Our target was human Stonin-2, an adaptor protein involved in endocytosis. The site in question was a patch of strands, loops and a little helix, with a mixture of charged, polar and hydrophobic side chains.

Here is the target sequence: EEEITVDVRDEFSGIVSKGDNQILQHHVLTRIHILSFLSGLAECRLGLNDILVKGNEIVLRQDIMPTTTTKWIKLHECRFHGCVDEDVFHNSRVILFNPLDACRFELMRFRTVFAEKTLPFTLRTATSVNGAEVEVQSWLRMSTGFSANRDPLTQVPCENVMIRYPVPSEWVKNFRRESVLGEKSLKAKVNRGASFGSTSVSGSEPVMRVTLGTAKYEHAFNSIVWRINRLPDKNSASGHPHCFFCHLELGSDREVPSRFANHVNVEFSMPTTSASKASVRSISVEDKTDVRKWVNYSAHYSYQVALGSIW

And here is the starting minibinder, 81 residues long: KTKTVELKVEGMDGPSKEAFRDAMKILEALSKLPGVESVRVWIEDGTVYVIYDPSKTSPEEIIKAIEEAGFKAELVSVEEK

Here is the predicted structure of the unmutated complex.
Amino acid sequence: EEEITVDVRDEFSGIVSKGDNQILQHHVLTRIHILSFLSGLAECRLGLNDILVKGNEIVLRQDIMPTTTTKWIKLHECRFHGCVDEDVFHNSRVILFNPLDACRFELMRFRTVFAEKTLPFTLRTATSVNGAEVEVQSWLRMSTGFSANRDPLTQVPCENVMIRYPVPSEWVKNFRRESVLGEKSLKAKVNRGASFGSTSVSGSEPVMRVTLGTAKYEHAFNSIVWRINRLPDKNSASGHPHCFFCHLELGSDREVPSRFANHVNVEFSMPTTSASKASVRSISVEDKTDVRKWVNYSAHYSYQVALGSIW
Amino acid sequence: KTKTVELKVEGMDGPSKEAFRDAMKILEALSKLPGVESVRVWIEDGTVYVIYDPSKTSPEEIIKAIEEAGFKAELVSVEEK
Repeated sequence: EEEITVDVRDEFSGIVSKGDNQILQHHVLTRIHILSFLSGLAECRLGLNDILVKGNEIVLRQDIMPTTTTKWIKLHECRFHGCVDEDVFHNSRVILFNPLDACRFELMRFRTVFAEKTLPFTLRTATSVNGAEVEVQSWLRMSTGFSANRDPLTQVPCENVMIRYPVPSEWVKNFRRESVLGEKSLKAKVNRGASFGSTSVSGSEPVMRVTLGTAKYEHAFNSIVWRINRLPDKNSASGHPHCFFCHLELGSDREVPSRFANHVNVEFSMPTTSASKASVRSISVEDKTDVRKWVNYSAHYSYQVALGSIW
Repeated sequence: KTKTVELKVEGMDGPSKEAFRDAMKILEALSKLPGVESVRVWIEDGTVYVIYDPSKTSPEEIIKAIEEAGFKAELVSVEEK
């Protein structure tokens, strides 16, 4: 049984503005991996939506992959596995290769650009420092400007959302380490009272409340981390933001750390879609007509929301 | 105001290295012809679709370019946009 699988993974990184999360700068790195089970010497050709190929294709009808986008993208800084004939790529933009059998490997990588104007959600963040009191609030809204959010039947979730609020190391000893569930944290007001400003020696444990997911201090990141398994949530009301709140009160009004975080880190994955709209248009295997062909897309996002310096 | 010509090129009947090489030669020849906007070569049966500007070229000139590249082509149909 002969088969080839092409995995296309986009890695978005960047910096966005504080309020409306306008993209200030970004990079997309696309990696393409191959796993094949092909008999004999199997010379393969991969066709991408490379703008330099637009309109001039050499295909078998059976090699055409389902259309995923009408966009054509620019490939920058292409780097290839040794099995790729780079002279052919330079001359014709054809990705010609002989894959290793039954061995998953990275065929190529390239840089490109984010294909949307907005990210899948916005994260507004407000911070305030008043003496020894620090408050952080965030409001997360799904963006209707992002293409995957426009149709519930074709909606692609953001998975394993992690929002990290860096915290000066001086405050770490005062933080509560427990997870706080979203709905439960709002309903568990007796715990809020006990945790909030109640310590007498080294300051207050922070109060952390979320309307979705969990929030706790994670030592590995030196951050308060708001984790959300999936967005949009299956029970989310349309239009309502998901909220994060943190209040920290130090035991002394005179010691605010000299540093405070100037950004929030956001990280998540999206299955079945690409950030750049990189798309496999065709997969050909020389001298074979009965090869099962699979293409998988995924995207990972990791970016900063710039808050500016408060010092 | 473009037209599409469908041609049949002999000698292509599957995904062989020679068929891909021949298709590349045809594409290169047609891309040099003024008025040709796009070329798609279906190597399974030698079907070639060419979108062209009829004020600059014609199916006869397209066939001639293919023949000068070393291949035999026959006109199948012409469609208006």

Every verdict on binding came from scoring a predicted structure, so both structures and outcomes were computed rather than measured. Each round mutated the best design so far, which I'll call the parent. The first parent, our starting design, could not be placed on the target with any confidence.

Round one was G14W/P15R/D45Y, and its likely effect was weaker predicted binding. All three mutations put larger side chains into binder loops. Neither design had a reliable pose, so contacts could not explain the loss, and the parent stayed.

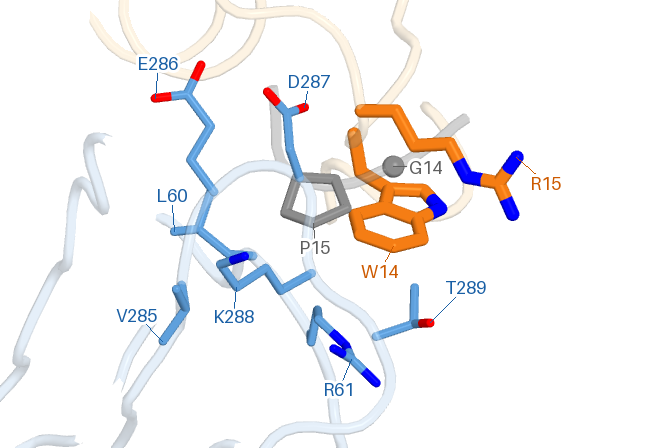
G14W and P15R are shown near target Leu60, Arg61 and Val285 through Thr289, with old side chains gray, new ones orange and target residues blue. The close-ups each come from a single predicted structure, whose polar contacts are dashed; the text goes by what most predictions agree on, which may be fewer bonds.

What S38Y/W42F did to predicted binding in round two was essentially nothing. The binder's second strand gained an aromatic ring at one position and took a smaller one at another, but its placement remained uncertain. The pair was dropped.

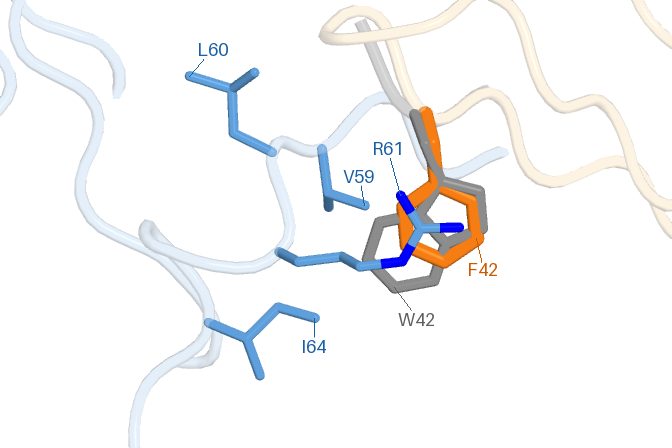
W42F is shown with target Val59, Leu60, Arg61 and Ile64.

In round three, the computed binding call for P15L/V41I/W42F was a gain. Now there was a pose to look at. In the binder's second strand, Ile41 made backbone hydrogen bonds with target Glu57 and Val59, as neighboring strands do in a sheet, and rested against target Ile58. Binder Phe42 lay against target Val59 and Arg61, while binder Leu15, in a loop, only grazed target Asp287 and Thr289. No single mutation could take the credit, and all three went into the new parent.

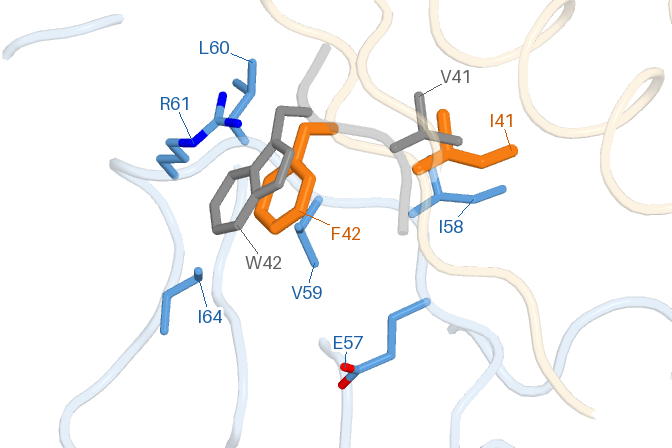
V41I and W42F are shown with target Glu57 through Arg61 and Ile64.

Round four, F20Y/L27M, was annotated as probably a far better binder in the model. Both positions sat in the binder's first helix. Tyr20 met target Arg45 and Ile58, as the phenylalanine had. Met27 kept leucine's contacts with target Asn56 and Ile58 and also reached Glu57. Elsewhere, binder Leu15 settled against target Leu60. A ring with a polar tip and a longer, flexible side chain may have suited a hydrophobic spot with polar surroundings, though their contributions could not be separated. This became the parent.

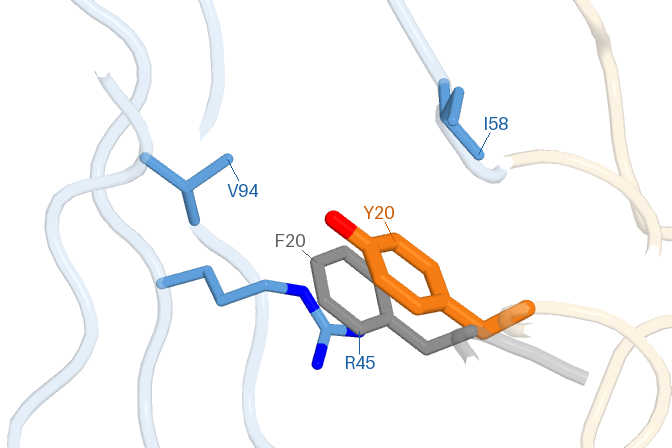
F20Y is shown with target Arg45, Ile58 and Val94.

With M24F/I41V present in round five, the binder's hold was predicted to loosen greatly. Both positions, one in the first helix and one in the second strand, still touched target Ile58, and the strand pairing survived. The binder even picked up contacts elsewhere, so the contacts did not explain the drop. Perhaps a rigid ring fitted poorly where methionine could bend. The parent stood.

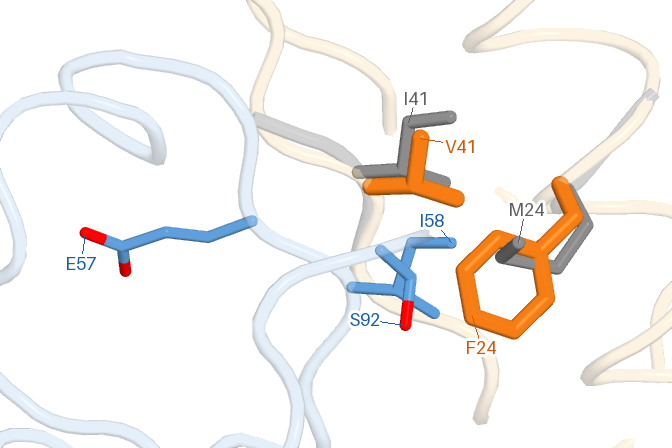
M24F and I41V are shown with target Glu57, Ile58 and Ser92.

Round six brought L15P/E37K/I41V, whose likely effect was neither stronger nor weaker predicted binding. Binder Pro15 kept leucine's contacts with target Leu60 and Thr289, and added packing and a backbone hydrogen bond with Asp287. Binder Val41 held the strand pairing but lost touch with target Ile58. Binder position 37 only brushed target Asn56 with either charge, and binder Arg40 no longer sat near the like charge of target Arg281. Gains and losses may have cancelled, and the parent was unchanged.

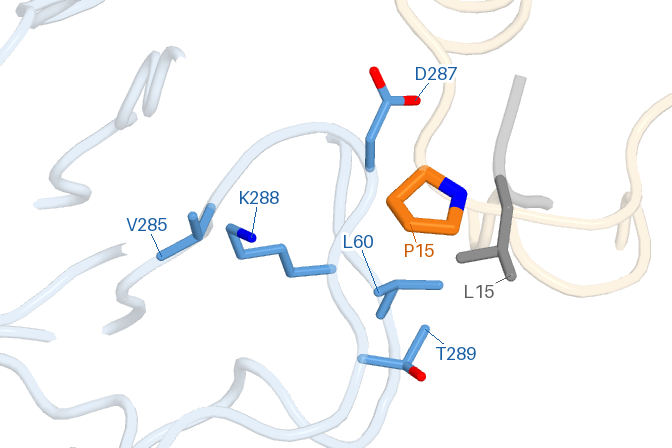
L15P is shown with target Leu60, Val285, Asp287, Lys288 and Thr289.

In round seven, what S38T did to modelled binding was next to nothing. On the binder's second strand, threonine leaned on target Gly55 as serine had, and added a hydrogen bond to the backbone of target Lys54. Such a bond may simply have replaced one to water. The mutation was not kept.

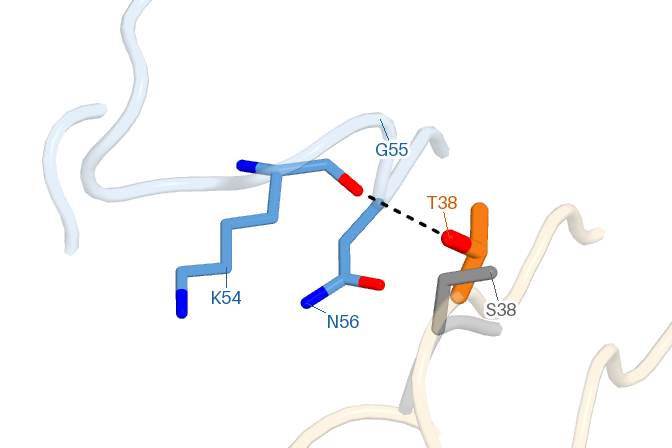
S38T is shown with target Lys54, Gly55 and Asn56.

For G14W alone, in round eight, the computed binding call was a loss. The binder's glycine had hardly reached target Leu60, whereas tryptophan pressed against both Leu60 and Thr289. But binder Leu15 lost those very partners, and binder Lys17 came away from target Glu286. The big ring seemed to have displaced its neighbor, and the parent kept its glycine.

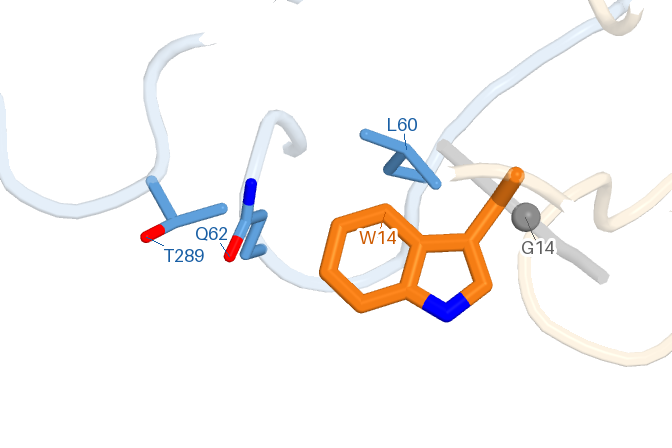
G14W is shown with target Leu60, Gln62 and Thr289.

Round nine, L15P/I41V, went down as probably a slightly better binder by prediction. Again binder Pro15 retained target Leu60 and Thr289 while gaining packing and a backbone hydrogen bond with Asp287, and binder Val41 kept its pairing but gave up target Ile58. Proline restricts the backbone, and may have steadied the loop in a useful shape. This was round six without E37K, hinting at a small cost for that lysine. It also made M24F the likelier culprit in round five. The pair was carried forward into the new parent.

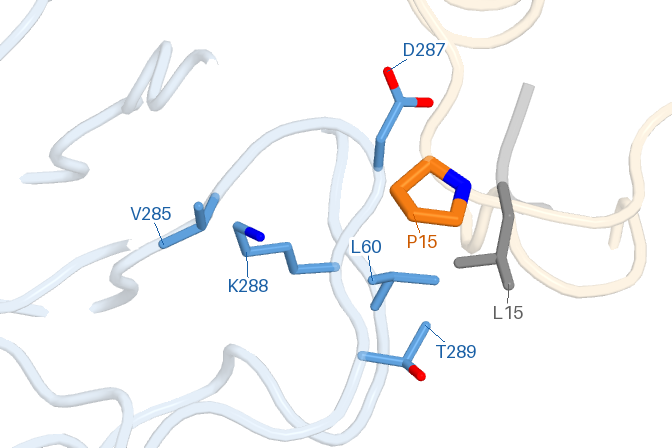
L15P is shown beside target Leu60, Val285 and Asp287 through Thr289.

With K17R in place for round ten, the binder's grip was expected to stay about the same. Lysine, in the first helix, had simply rested against target Glu286. Arginine added salt bridges to target Glu43 and Glu286 and a backbone hydrogen bond with the latter. Hydrogen bonds also appeared from binder Tyr20 to target Ser284 and from binder Val39 to target Gly55. Why no gain? Possibly the cost of stripping water from these groups offset the benefit. Lysine stayed.

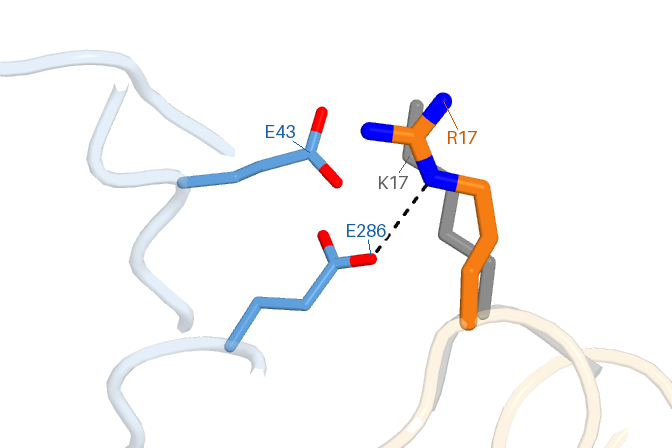
K17R is shown with target Glu43 and Glu286.

The likely effect of S16T/Y20W/E37K, in round eleven, was slightly weaker predicted binding. Binder Trp20 met target Arg45 and Ile58 just as tyrosine had. Binder position 16 still only skimmed target Asp287, and position 37 did the same with target Lys54 and Asn56. The contacts offered no explanation for the dip, and the parent remained.

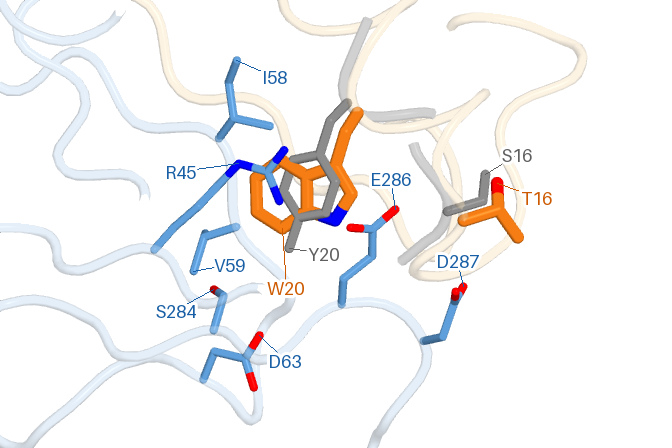
S16T and Y20W are shown with target residues including Arg45, Ile58, Ser284 and Asp287.

What Y20L/E44W did in round twelve was reduce predicted binding sharply. Binder Leu20 still reached target Ile58, but not Arg45. In a binder loop, Trp44 spread across target Leu60, Arg61, Gln62 and Thr289 and hydrogen-bonded to the Leu60 backbone, but forfeited glutamate's salt bridge and hydrogen bond with Arg61. Binder Pro15 traded target Leu60 and Thr289 for Arg45 and Glu286, binder Met24 left target Ile58, and binder Lys17 gained a salt bridge to target Glu43. Losing the ring, the charge pair or both may have shifted the interface. Neither mutation was kept.

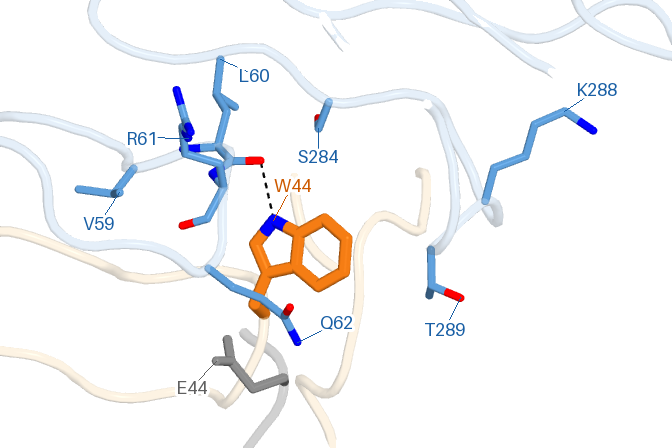
E44W is shown with target residues including Leu60, Arg61, Gln62 and Thr289.

In round thirteen, the computed binding call for S16T/Y20W/M27L was a loss. Binder Trp20 kept tyrosine's partners, but Leu27 no longer reached target Glu57. In the binder's loop, Thr16 had no lasting contact, and Pro15 lost target Thr289. This was a clearer decline than in round eleven, which shared S16T/Y20W, suggesting that methionine's reach mattered. The parent stood.

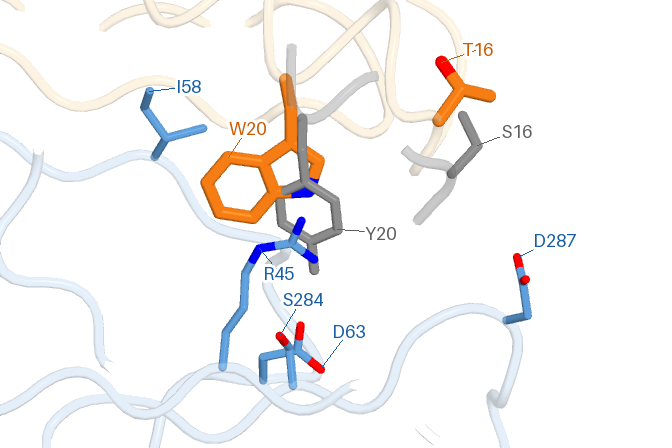
S16T and Y20W are shown with target Arg45, Ile58, Asp63, Ser284 and Asp287.

Round fourteen, M24R/K25E/E37K, was marked as probably a slightly worse binder in the model. Where binder Met24 had nestled against target Ile58, arginine only brushed Ile58, Asn91 and Ser92. Binder position 25 had no stable partner before or after, and position 37 lost its faint contacts. Binder Pro15 also lost its hydrogen bond with target Asp287 and its contact with Thr289. A charged side chain was plausibly a poor match for Ile58, though that mutation was not tested alone. The variant was set aside.

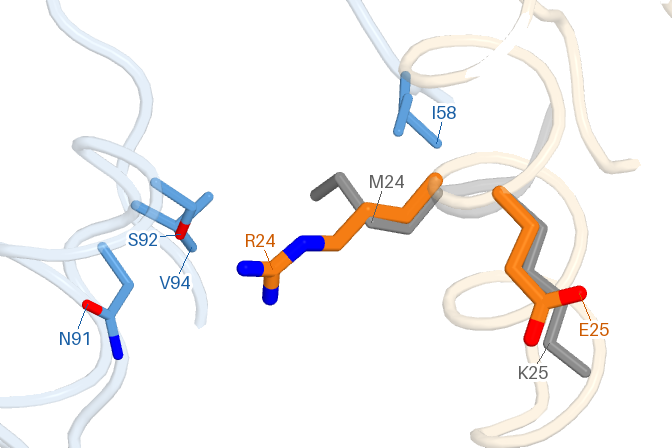
M24R and K25E are shown with target Ile58, Asn91, Ser92 and Val94.

So the best design overall came from round nine: KTKTVELKVEGMDGPSKEAYRDAMKIMEALSKLPGVESVRVFIEDGTVYVIYDPSKTSPEEIIKAIEEAGFKAELVSVEEK

It had a confident modelled interface and was predicted to bind far better than the start. Because positions 15 and 41 had returned to their original residues, the net change was just F20Y/L27M/W42F.

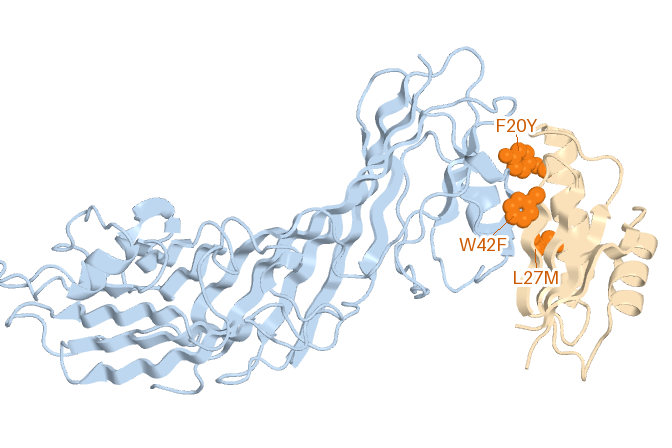
The final complex is shown with the target pale blue, the binder pale orange and the side chains that differ from the start as orange spheres.

What, then, did this target want? The predictions favored a binder that paired its backbone with target Glu57 and Val59, here through Val39, Val41 and Ile43. Alongside, they favored a helix covering target Ile58, with tyrosine at binder position 20 also reaching target Arg45, and flexible, hydrophobic methionines at 24 and 27. The best design met target Arg61 with the ring of Phe42 and the negative charges of binder Glu44 and Asp45, and paired binder Arg40 with target Glu57. In the binder loop facing target Leu60 and Asp287, the predictions preferred glycine at 14 and, narrowly and in company with Val41, proline at 15.

They argued against tryptophan at binder position 14 and, from combined mutations only, against replacing Tyr20, Met24, Met27 or Glu44. Extra polar bonds from binder positions 17 and 38 brought no predicted gain. Above all, the predictions favored keeping the strand paired and target Ile58 snugly covered.